# Mutating a minibinder against Arabidopsis glutathione S-transferase U8

The target is glutathione S-transferase U8 from Arabidopsis thaliana: MNQEEHVKLLGLWGSPFSKRVEMVLKLKGIPYEYIEEDVYGNRSPMLLKYNPIHKKVPVLIHNGRSIAESLVIVEYIEDTWKTTHTILPQDPYERAMARFWAKYVDEKVMLAVKKACWGPESEREKEVKEAYEGLKCLEKELGDKLFFGGETIGFVDIAADFIGYWLGIFQEASGVTIMTAEEFPKLQRWSEDFVGNNFIKEVLPPKEKLVAVLKAMFGSVTSN

The starting minibinder: MDKHKNDFKNILNLIEFNNGIVIDVEEVYEKIMEFDDAQEALEYLEEYLSSLLSIEKIEVYLYKLRKVVKKLLEEK

Structure prediction before any mutation:
């Protein structure tokens, strides 16, 4: 009747945060309307209406109610739709550890990568080292598992989508190398399995377009 | 003139893209150009961005922003 009648996602076509939500919706088979937010000119009326505090995407709109923050949204989806593909483990300790590693990706690894790729050159060596060490910790946590979630894609895999697809794009666009297949063989194999998943690849943005856009944005500044 | 305007807009677009926020890039540019002093323009810009992002995320881009804002205001 009214349950699950309307799911809308406000997102950015190239954002790993918006794609976290799309990936979970696809994995769970939940239909949704995708609404691309304008990043180059005008404030979106819908974004200002549904996330006036942070003015960020993604925003999930479910039956007229909005939820912001990509991983908060992912947990909301997990709690709301009980499907055969579960994202978070039931065991309280395993759930806590999944949240810990997702936070580690966002606060340690992703920040260090952004600083290394987009920040001042004088800090690059330090930030590359920080990103490298964070990635080594993640590779140790992955171990011999197919995914961080075990046999299937779980919460940590979704949180790490940046590492699985965008990191290589950032490296190509910036010219900064952090992760290589030679030094990170388990993360490289994981990345290939993750992006090769049929539901994941349906929502991945075009790689060549992302590289070109990021090079243009970054290169025009560095030429001065 | 057009080069520095494009550089400024490109930095803001990079910030939007990397952080998933929406900036009214034209409005911010027009506000920046109302200042005569680059330091005052940068203070406005930092306050504006702080309403959208944490300080750690803004700091990634400050070196670029300082450089381009200075160029923009020197050339008007």
């Amino acid at each position: 009747m009214n349950q699950e009648e309307h799911v809308k996602l406000l997102g950015l076509w190239g954002s790993p945060f918006s794609k976290r939500v799309e990936m979970v919706l696809k994995l769970k088979g939940i239909p949704y309307e995708y609404i691309e937010e304008d990043v180059y000119g005008n404030r979106s009326p819908m974004l200002l209406k549904y996330n006036p505090i942070h003015k960020k995407v993604p925003v999930l709109i479910h039956n007229g109610r909005s939820i912001a923050e990509s991983l908060v949204i992912v947990e909301y989806i997990e709690d709301t739709w009980k499907t055969t593909h579960t994202i978070l483990p039931q065991d309280p300790y395993e759930r806590a550890m999944a949240r810990f590693w997702a936070k580690y990706v966002d606060e340690k690894v992703m920040l260090a990568v952004k600083k290394a790729c987009w920040g001042p050159e004088s800090e690059r060596e330090k930030e590359v080292k920080e990103a490298y060490e964070g990635l080594k910790c993640l590779e140790k946590e992955l171990g011999d598992k197919l995914f961080f979630g075990g046999e299937t894609i779980g919460f940590v895999d979704i949180a790490a989508d940046f590492i699985g697809y965008w990191l290589g794009i950032f490296q190509e666009a910036s010219g900064v190398t952090i992760m290589t297949a030679e030094e990170f063989p388990k993360l490289q194999r994981w990345s290939e399995d993750f992006v090769g998943n049929n539901f994941i690849k349906e929502v991945l943005p075009p790689k060549e377009k992302l590289v070109a856009v990021l090079k243009a944005m970054f290169g025009s500044v560095t030429s001065n | 003139m057009d080069k520095h305007k494009n550089d400024f807009k490109n930095i803001l677009n990079l910030i939007e893209f990397n952080n998933g926020i929406v900036i009214d890039v034209e409005e911010v540019y027009e506000k920046i150009m109302e200042f005569d002093d680059a330091q005052e323009a940068l203070e406005y810009l930092e306050e504006y961005l702080s309403s959208l992002l944490s300080i750690e995320k803004i700091e990634v881009y400050l070196y670029k922003l300082r450089k381009v804002v200075k160029k923009l205001l020197e050339e008007k």

Every structure here is computed rather than measured, so read each effect on binding as a prediction.

## Leu14Phe

What happens when Leu14, which rests against target Met217 from the binder's first helix, becomes phenylalanine? The variant ranks higher and becomes the template, the design that further mutations build on. The ring keeps Met217 and adds target Trp118 and Phe218, probably filling this hydrophobic patch more fully.

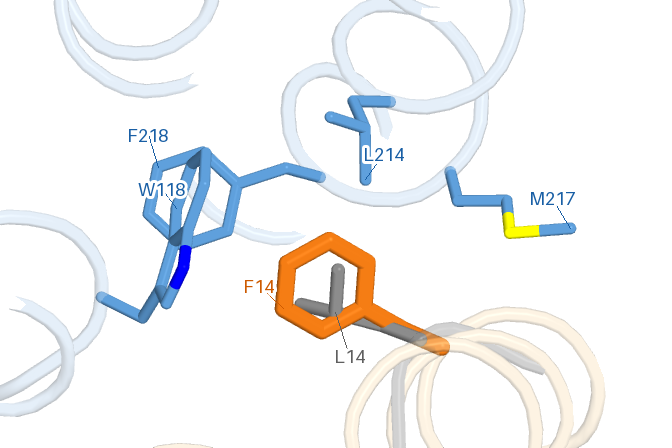
Leu14Phe, with the old side chain gray, the new one orange, and target Trp118, Leu214, Met217 and Phe218 blue. In every panel, a dashed line is a polar contact in that particular model; a bond that most other predictions lack is treated as absent in the text.

## Asn19Gln + Gly20Trp + Tyr63Leu

Binder Asn19 grazes target Lys114, loop residue Gly20 shares a backbone hydrogen bond with target Val57, and fourth-helix Tyr63 hydrogen-bonds to the target backbone at Trp118 and Gly119. Can they become glutamine, tryptophan and leucine?

The variant ranks far lower, with no reliable bound arrangement. Tryptophan may crowd the loop, though any of these mutations could be responsible.

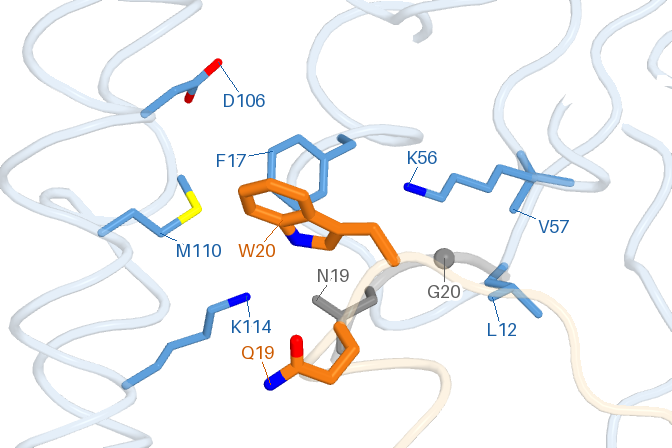
Gly20Trp and Asn19Gln, with target Lys56, Val57 and Lys114.

## Phe17Leu

In the first helix, binder Phe17 nestles among target Trp13, Leu210, Val213, Leu214 and Met217. How does leucine compare? It is far inferior by the score. Leu17 touches only target Gly14, suggesting that this pocket needs a broad ring to span it.

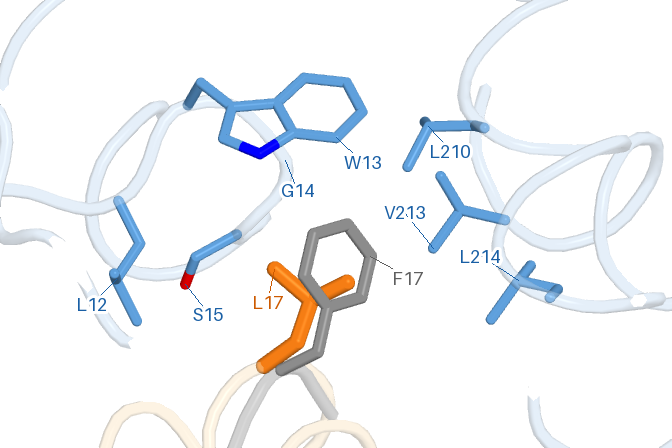
Phe17Leu among target Trp13, Gly14, Leu210 and Leu214.

## Lys3Leu + Glu56Leu

What if leucines replace binder Lys3, which has no lasting target contact, and Glu56, which leans on target Leu111 from the fourth helix? The pair is computed to be strongly unfavorable, and the binder's placement becomes uncertain. The old contacts do not explain why.

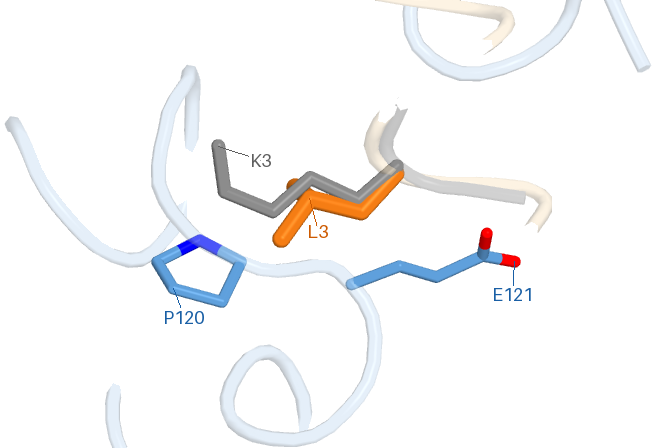
Lys3Leu near target Pro120 and Glu121, with the old binder overlaid on the new pose.

## Ile21Asp

The binder's loop residue Ile21 lies against target Lys56. Does aspartate suit that positive neighbor? This variant ranks far lower and yields no dependable pose. Isoleucine probably covers the hydrocarbon stem of the lysine, something a short, charged side chain does poorly.

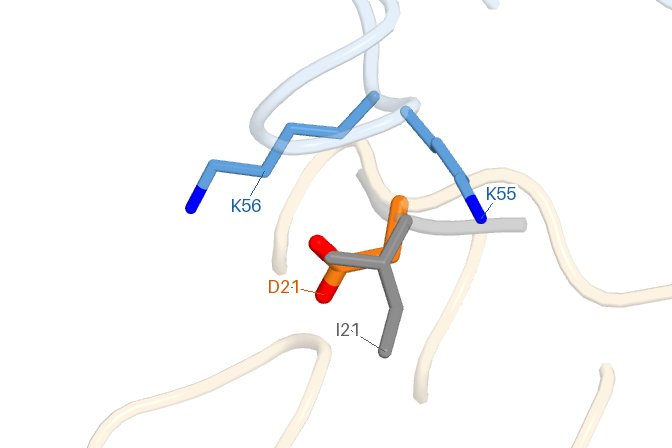
Ile21Asp beside target Lys55 and Lys56.

## Asn10Val + Val60Tyr

Binder Asn10 hydrogen-bonds to target Ser220, while Val60, in the fourth helix, sits against target Lys115 and Trp118. How do valine and tyrosine fare in their places? The result is far inferior by the score, without a convincing docked structure. Tyrosine may be too bulky, and valine cannot make the side-chain hydrogen bond, but their effects are not separated.

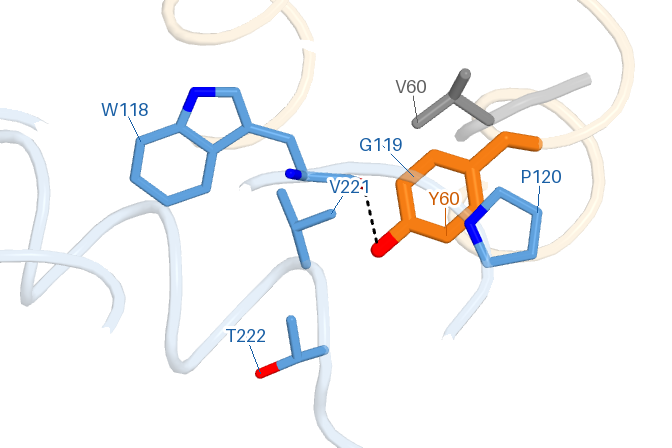
Val60Tyr with target Trp118, Pro120 and Val221, the old binder overlaid on the new pose.

## Val22Ile + Tyr63Glu

Binder Val22 touches target Leu47 and pairs backbones with target Lys55, while Tyr63 lies over target Gly119 and Pro120. What do isoleucine and glutamate do here? Together they are computed to be highly unfavorable, leaving the binding geometry unresolved. Either crowding at the loop or trading a ring for a charge could account for it.

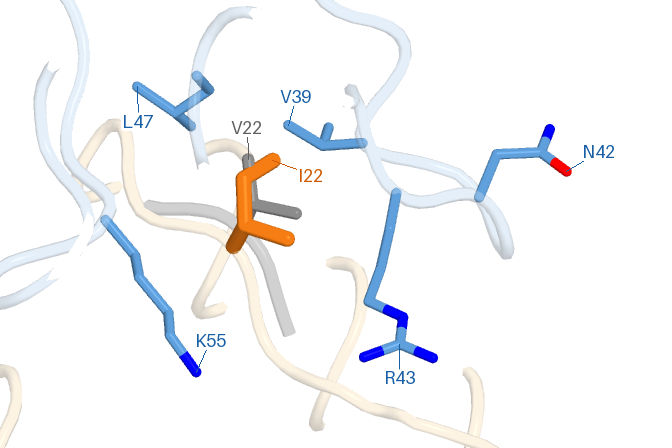
Val22Ile with target Arg43, Leu47 and Lys55.

## Glu16Gly + Val60Ser

Can smaller residues serve at binder Glu16, which touches target Val39, and Val60, beside target Lys115 and Trp118? The variant ranks far below the template and cannot be placed reliably. Glycine may loosen the first helix, and serine offers less nonpolar surface than valine.

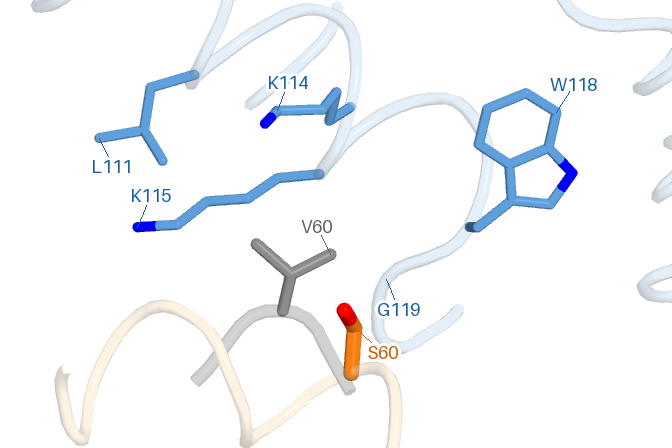
Val60Ser with target Lys114, Lys115 and Trp118.

## Gly20Ser

Binder Gly20 holds target Val57 through its backbone. Is there room for serine? This mutation is computed to be favorable and joins Leu14Phe in the template. Ser20 keeps the backbone bond and adds a hydrogen bond to target Ser15. A small polar group apparently fits where tryptophan may not.

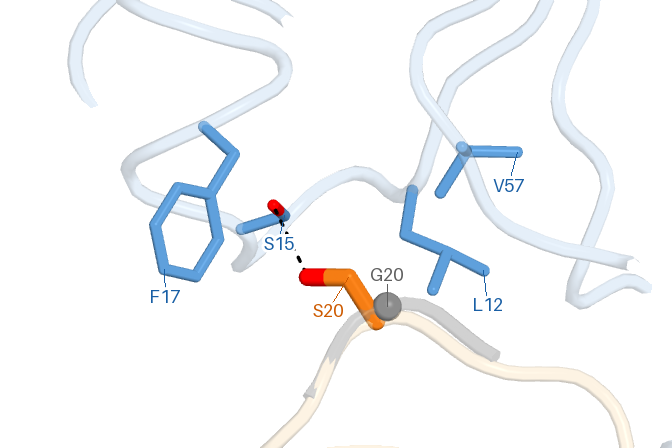
Gly20Ser beside target Ser15 and Val57.

## Asp7Lys + Lys71Leu

At the target's C-terminal end, binder Asp7 brushes Ser220, Val221 and Asn224, and binder Lys71 just reaches Asn224. What follows when they become lysine and leucine?

The variant ranks lower, so the template stands. Lys7 hydrogen-bonds to target Asn224 and the Val221 backbone, while Leu71 finds no stable partner. Bonds to a possibly mobile chain end may be worth little, but the contacts leave the decline unexplained.

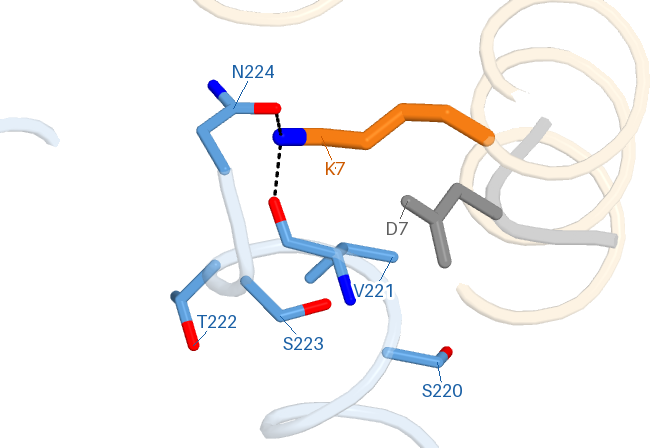
Asp7Lys with target Ser220, Val221 and Asn224.

## Ile21Val + Lys57Glu

Binder Ile21 rests on target Lys56, and fourth-helix Lys57 skims target Leu111. What comes of trimming the first and reversing the charge of the second? The pair is superior by the score, and both mutations are kept.

Their contacts stay the same and offer no explanation. Valine preserves the nonpolar character that aspartate removes, and glutamate might suit a lysine-rich target surface, but neither can be credited alone.

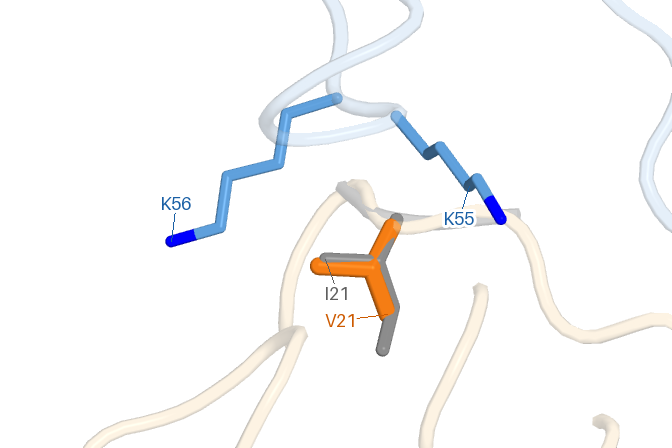
Ile21Val beside target Lys55 and Lys56.

## Asn13Arg + Glu16Tyr + Ile32Val

Binder Asn13 lightly touches target Val39, Tyr40 and Met217. Binder Glu16 meets Val39 and forms a salt bridge with target Arg43, while second-helix Ile32 has no persistent target contact. How do arginine, tyrosine and valine compare?

The variant ranks higher and becomes the template. Arg13 settles against the residues that asparagine only grazes. Tyr16 gives up the salt bridge, keeps Val39 and hydrogen-bonds to the backbone of target Asp38. The longer reach of both plausibly helps, though no mutation is isolated.

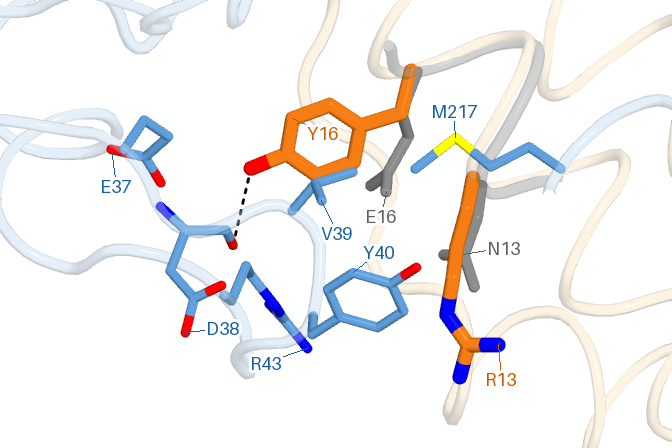
Glu16Tyr and Asn13Arg with target Asp38, Val39, Tyr40 and Met217.

## Asn10Phe + Tyr63Met

Binder Asn10 now lies against target Met217, and Tyr63 still bonds to the target backbone at Trp118 and Gly119. Would phenylalanine and methionine suit these sites?

By the score, the variant is far inferior. Phe10 touches target Ser220, Met63 keeps only target Pro120, and binder Phe14 loses target Leu214 and Phe218. Every variant replacing Tyr63 falls sharply, which suggests the tyrosine matters, although each also carries another mutation.

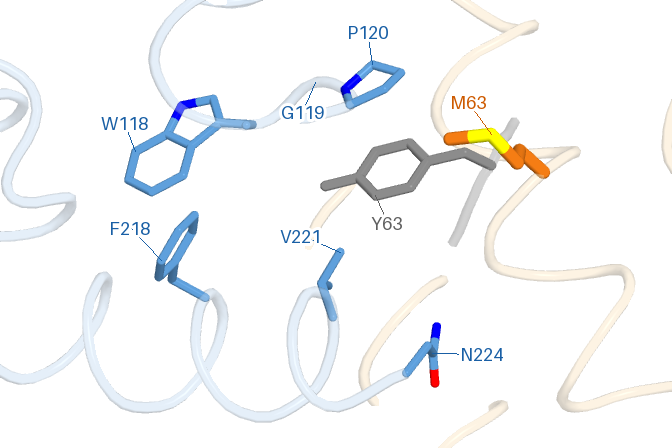
Tyr63Met with target Trp118, Gly119 and Pro120.

## Asp2Glu + Ile11Tyr

In the binder's first helix, Asp2 has no regular target partner and Ile11 only grazes target Met217. What do glutamate and tyrosine change? The variant ranks slightly higher, and both are retained. Glu2 remains unengaged, while Tyr11 lies against target Phe218 and Val221, making it the likelier source of the small gain.

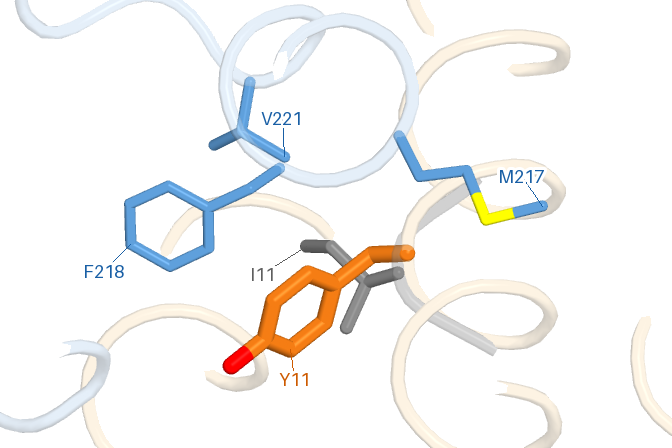
Ile11Tyr with target Met217, Phe218 and Val221.

## What this target wants from a binder

The best design carries Asp2Glu + Ile11Tyr + Asn13Arg + Leu14Phe + Glu16Tyr + Gly20Ser + Ile21Val + Ile32Val + Lys57Glu. It ranks far higher than the start, and its interface is predicted with confidence.

Its sequence: MEKHKNDFKNYLRFIYFNNSVVIDVEEVYEKVMEFDDAQEALEYLEEYLSSLLSIEEIEVYLYKLRKVVKKLLEEK

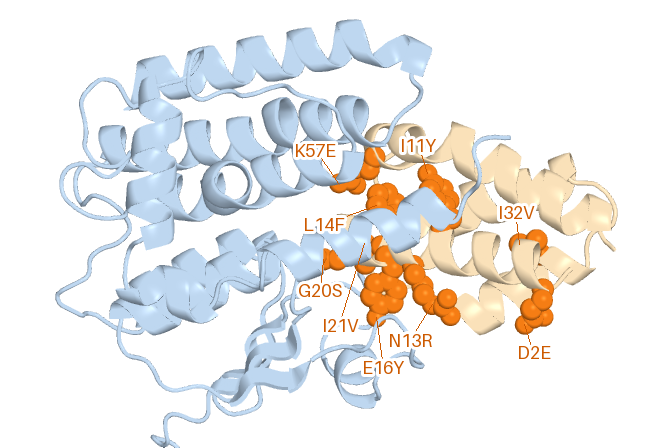
The final complex, with the target pale blue, the binder pale orange and the mutated side chains as orange spheres.

The predictions favor aromatic rings along the binder's first helix. Phe14 and Phe17 cover the hydrophobic surface around target Leu214 and Met217, and each outranks leucine in a direct comparison. Tyr11, Arg13 and Tyr16 extend that face, though their support comes from combined mutations.

In the binder's loop, they favor a small hydrogen-bonding residue at 20 and a branched nonpolar one at 21, with the backbone bonds from positions 20 and 22 to target Val57 and Lys55 intact. In the fourth helix, Val60 and Tyr63 appear worth keeping against target Trp118 and Pro120.

The clearest things to avoid are leucine at binder position 17 and aspartate at 21. With less certainty, the predictions also argue against bulk at 20, hydrophobic replacements for Asn10, and pursuing extra hydrogen bonds to the target's tail.